Minibinder design against a bacterial UspA domain

The target was a bacterial protein with a UspA domain, the fold of the universal stress protein family. Its site comprised a strand near the C-terminus, a neighbouring helix and the N-terminal residues.

Target sequence: MKYQKILLAYNGSEDGKRALVECGELANFLGAETHLLAVASMPPSLFLTEGFVPEELLEEEKKRTQAVLDEGIRALREKGFNATGHLAVGEPVEEICRLAKELSCDLIVVGHNQNTSFAARWWKGSVGATLSDYAPCSLLIALSHA

Starting 65-residue binder: MEVEIERISPKEVLIIFRADDGRQFDLNLKAESEEELEELARESIRVFIEFLRRFEEEEEEAARQ

The binder's third strand paired with target L139, I141 and L143, while its helix lay across target Y3, L26 and F29. All structures and binding outcomes here were computational estimates, and none was measured. Each candidate made edits to the parent sequence, the best binder up to that point, and was compared with it.

The first candidate, with the helix edits L40M and V47W, ranked lower. Binder position 40 remained peripheral, while the tryptophan reached target Y3, L26 and L30. Binder F48 lost its contact with target Y3, so the large ring may have displaced existing packing.

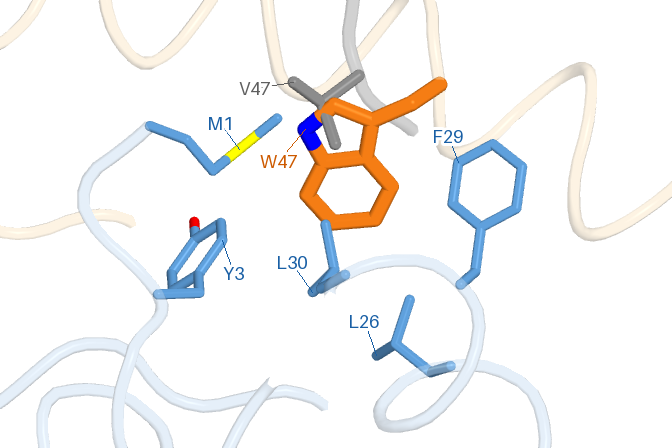
V47W is shown with target Y3, L26 and L30, with the old side chain gray, the new one orange and target residues blue. The close-ups each come from a single predicted structure, whose polar contacts are dashed; the text counts only contacts that most of the models share.

R54L and E58D, further along the helix, were predicted to be neutral and were not kept. Leucine rested against target F29 as arginine had, suggesting that either could supply a nonpolar surface. The shorter aspartate no longer approached the like-charged target E25, without evident benefit.

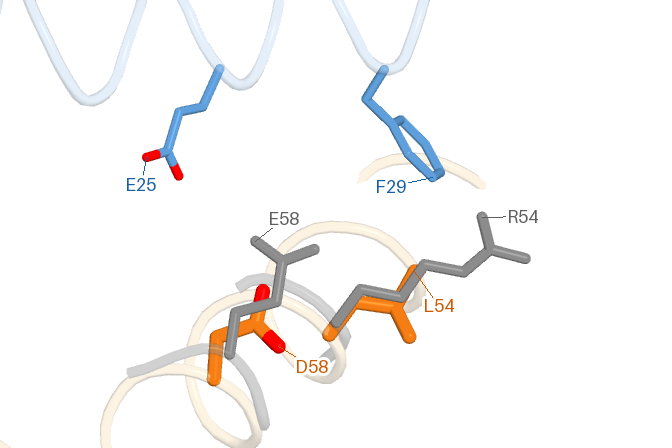
R54L and E58D are shown with target E25 and F29.

With F48A and R54F, the modelled interaction got weaker. Alanine could not reach target Y3, L26 or L140, all of which F48 had touched, and the new phenylalanine did not hold on to target F29. Either loss of hydrophobic contact could have been responsible.

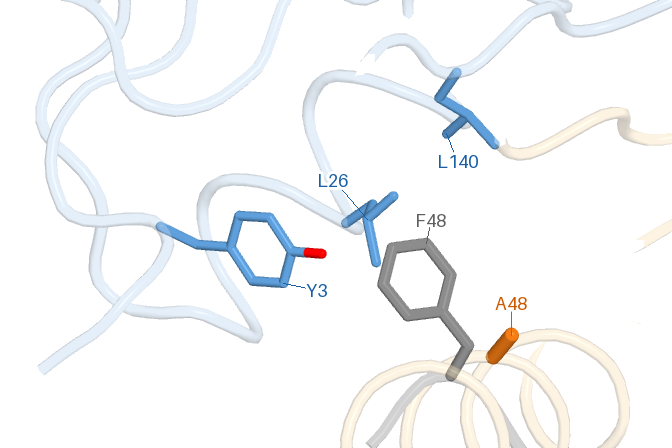
F48A is shown with target Y3, L26 and L140.

Combining D21P in a loop with E43Y in the helix gave what was expected to be a stronger binder. Proline gave up a faint contact with target H145. Where glutamate had only grazed the target's N-terminus, tyrosine lay against K2 and Y3, plausibly burying more surface. Binder R23 also formed a salt bridge with target E22, and binder K30 a backbone hydrogen bond with target S138, though both had appeared in the neutral R54L/E58D candidate too. This became the parent sequence.

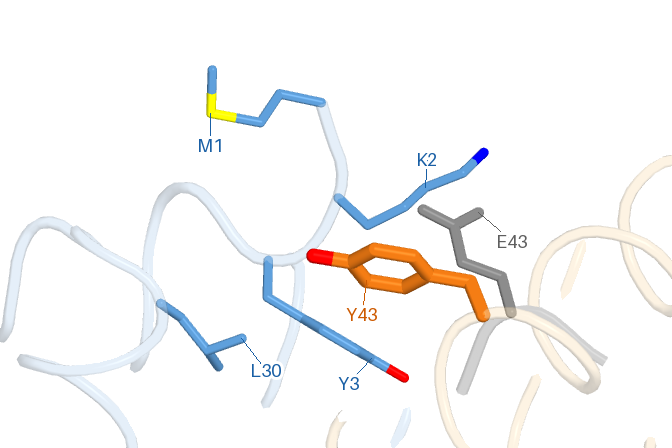
E43Y is shown with target M1, K2 and Y3.

Q24R in the strand and F48L in the helix were together predicted to be beneficial, and both were carried forward. Arginine kept glutamine's backbone hydrogen bond and side-chain contact with target L143. Leucine still met target L26 but no longer L140. The contacts did not explain the gain.

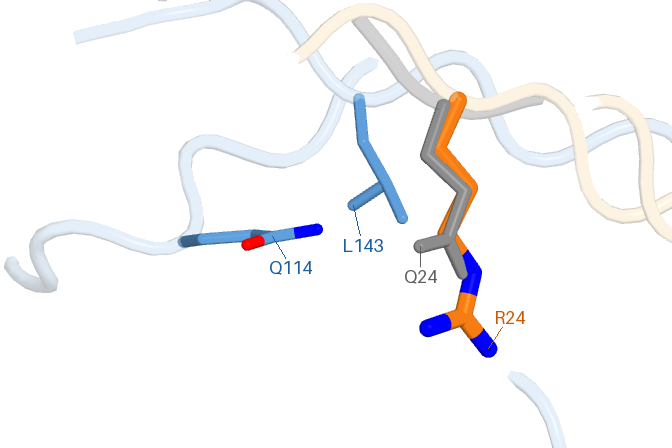
Q24R is shown with target Q114 and L143.

The candidate carrying K30E and E59Q ranked far lower. Binder K30, in the pairing strand, had hydrogen-bonded to the backbone of target S132, A135 and S138. Glutamate lost these bonds and the binder shifted, while position 59 stayed off the interface. An acid cannot donate to backbone carbonyls as lysine does, making K30E the likelier cause.

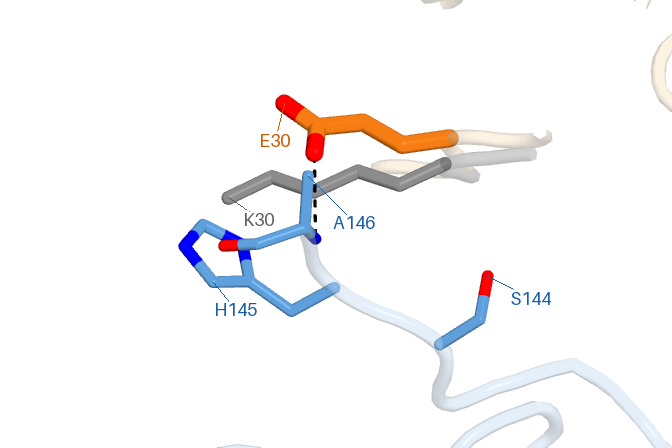
K30E is shown with target S144, H145 and A146, with the old binder laid onto the new pose.

The helix edits E39M and F51R were expected to hurt greatly. Binder F51 had spanned target E25, L26 and F29. The binder now sat differently, with arginine forming salt bridges to target E22 and E25 and methionine newly reaching target K2 and Y3. Charge pairing apparently could not replace the aromatic packing.

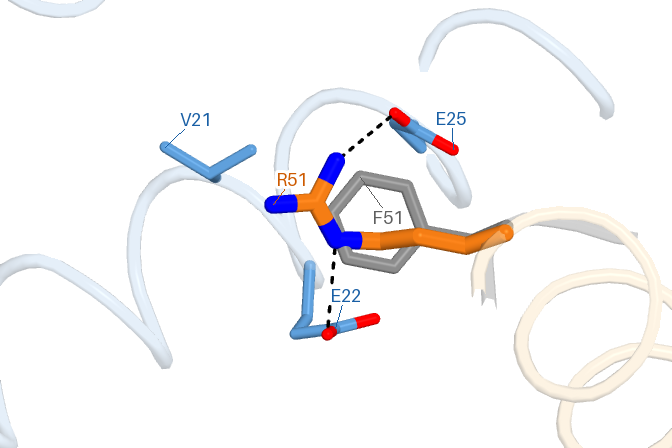
F51R is shown with target V21, E22 and E25, with the old binder laid onto the new pose.

L40K with E50A left the ranking about unchanged, and the parent sequence stayed. Lysine traded leucine's contact with target Y3 for one with M1, and alanine still touched target F29. Binder position 50 thus seemed not to need its acid.

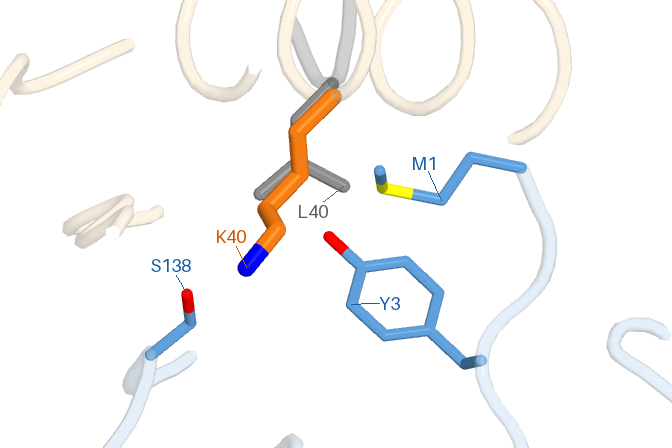
L40K is shown with target M1, Y3 and S138.

Y43F and S44Q, neighbours in the helix, made the modelled interaction much weaker. Phenylalanine touched target M1 and K2 but left Y3, and glutamine leaned on target Y3 without serine's hydrogen bond. Binder F25 and V47 also lost target L140 and L30, respectively, suggesting that the disturbance spread beyond the N-terminus.

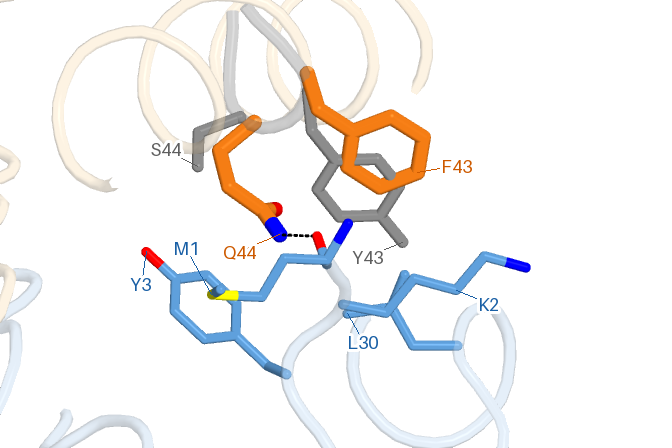
Y43F and S44Q are shown with target M1, K2, Y3 and L30.

Pairing L27M in the strand with E39F in the helix was predicted to be severely deleterious. Binder L27 had sat against target L140, and E39 had been off the interface. The candidate could not be placed reliably on the target, so no contacts were available to explain the drop.

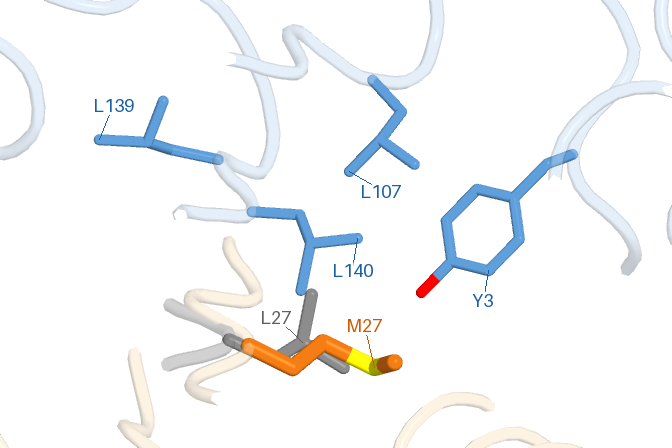
L27M is shown with target Y3, L107 and L140, with the variant laid onto the earlier design's pose.

L27W and L40I yielded what was expected to be a far weaker binder. Tryptophan added target Y3 and L107 to leucine's contact with L140, while position 40 moved from target Y3 to K2. The bulky ring may have crowded the space between the paired strands and the helix.

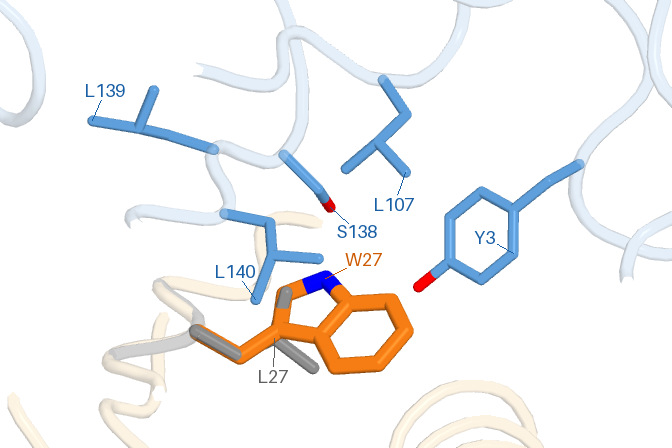
L27W is shown with target Y3, L107 and L140.

The candidate with L29F in the strand and L40Y in the helix ranked lower. Phenylalanine turned a glancing contact with target S138 into a firm one, and tyrosine kept target Y3, reached K2 and hydrogen-bonded to S138. However, binder K30 lost its bonds to target A135 and S138, and binder V47 left target L30. The added bulk probably cost more than it contributed.

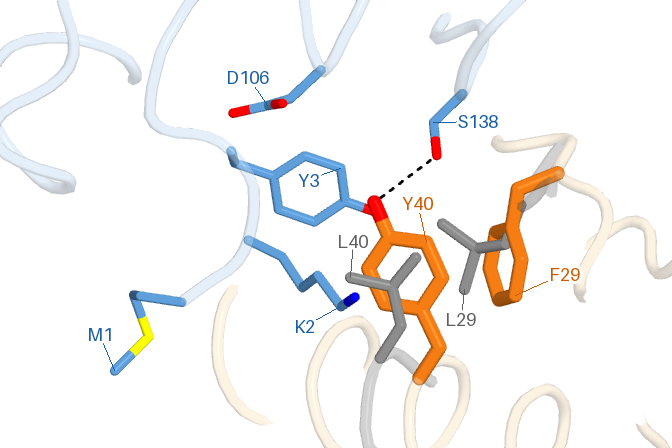
L40Y and L29F are shown with target K2, Y3 and S138.

K30R and Y43A were together expected to hurt badly. Arginine preserved lysine's hydrogen bonds to target S132, A135 and S138, whereas alanine kept target K2 but lost Y3. That pointed to the missing tyrosine, although a cost from arginine could not be excluded.

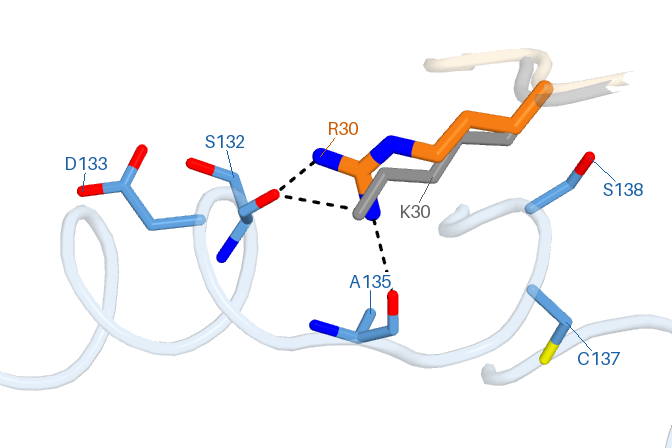
K30R is shown with target S132, A135 and S138.

For L40M and S44M, the modelled interaction was weaker. Position 40 moved from target Y3 to M1, as it had in the neutral L40K candidate. Methionine at 44 touched target Y3 but lacked serine's hydrogen bond, and binder Y43 lost Y3. As with S44Q, a longer side chain seemed to fit poorly here.

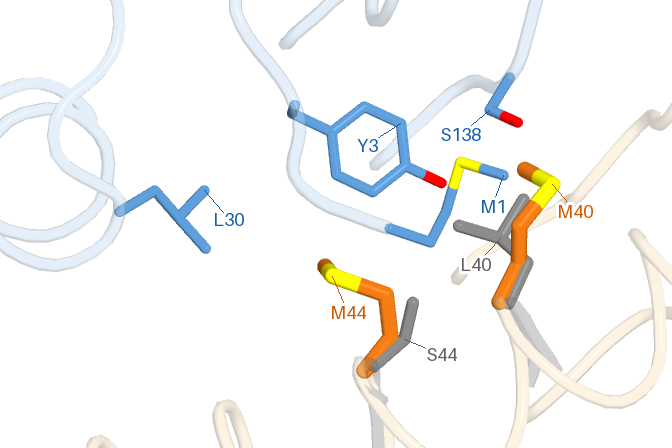
L40M and S44M are shown with target M1, Y3 and S138.

The strand edits R24H and L27M were predicted to be deleterious. Histidine retained arginine's backbone pairing and contact with target L143, and methionine kept target L140 while adding Y3. The contacts offered no clear reason, though every candidate that replaced binder L27 had fallen behind.

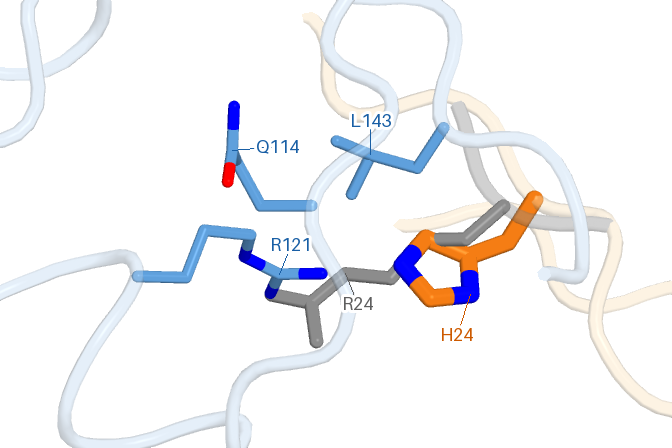
R24H is shown with target Q114, R121 and L143.

N28T with L48Y ranked far lower. Threonine maintained the backbone bond to target L139 but lost asparagine's contact with target S132. Tyrosine kept target L26 and regained L140, possibly at the price of burying a hydroxyl among leucines. The two effects could not be separated.

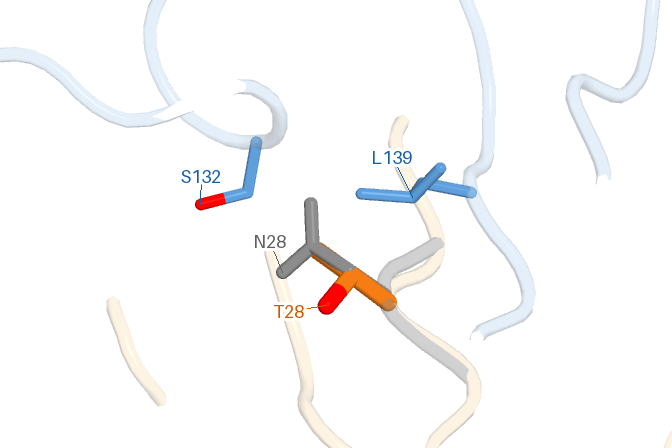
N28T is shown with target S132 and L139.

The D26S and F51H candidate was expected to be a weaker binder. Serine preserved the backbone pairing with target I141. Histidine still met target E25 and L26 but not F29, again suggesting that binder position 51 needed a large nonpolar ring.

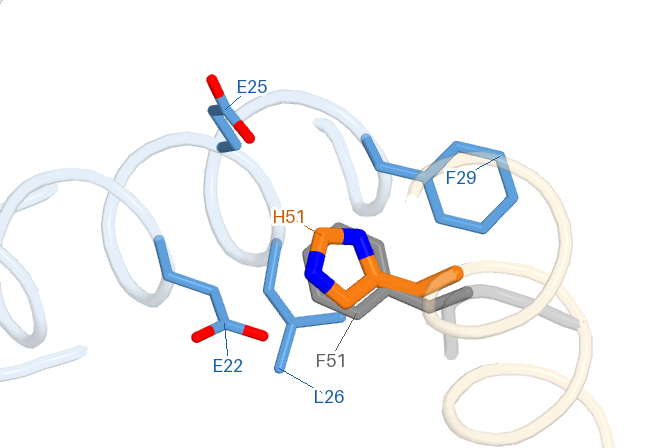
F51H is shown with target E25, L26 and F29.

The helix edits E50I and F55L were expected to help, and both were kept. Isoleucine took over glutamate's contact with target F29, plausibly a better match for an aromatic ring. Leucine only brushed target E22 and E25, where phenylalanine had pressed against E22. The gain came despite binder E58 approaching target E25 again, and neither edit was tested alone.

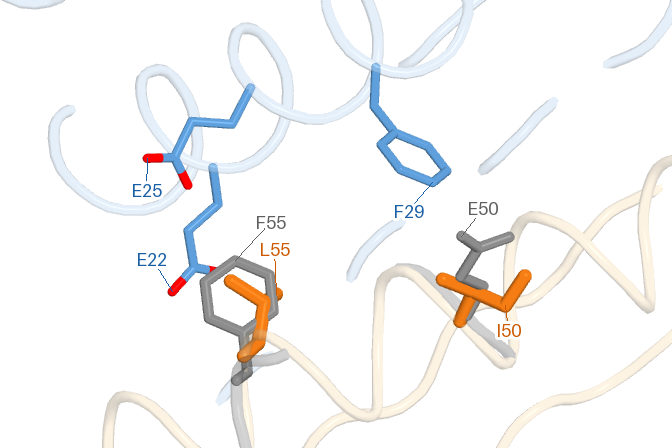
E50I and F55L are shown with target E22, E25 and F29.

That candidate was the best overall, ranking far higher than the start with a confidently predicted interface. It carried D21P, Q24R, E43Y, F48L, E50I and F55L.

Final binder: MEVEIERISPKEVLIIFRADPGRRFDLNLKAESEEELEELARYSIRVLIIFLRRLEEEEEEAARQ

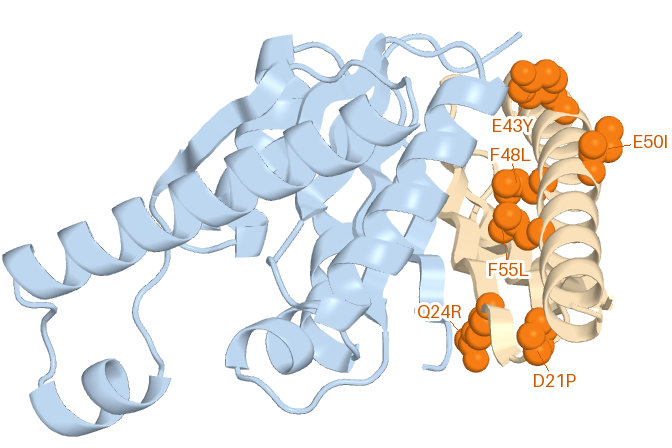
The final complex is shown with the target pale blue, the binder pale orange and side chains that differ from the start as orange spheres.

For this target, the predictions favored a strand pairing through binder positions 24, 26 and 28 with target L143, I141 and L139. Binder F25 and L27 covered target L140, and lysine at 30 donated hydrogen bonds to the target backbone at S132 and A135. On the binder helix, they favored tyrosine at 43 and a small hydrogen-bonding serine at 44 beside target Y3. Target L26, F29 and L30 suited nonpolar partners: valine at 47, leucine at 48, isoleucine at 50 and phenylalanine at 51.

Since edits came in pairs, these preferences remained inferences. The predictions argued against an acid at binder position 30, polar residues at 51, longer side chains at 44, replacing L27 or Y43, and bulky rings at 29, 40 or 47. Extra contacts often failed to improve the ranking, especially when existing ones were displaced.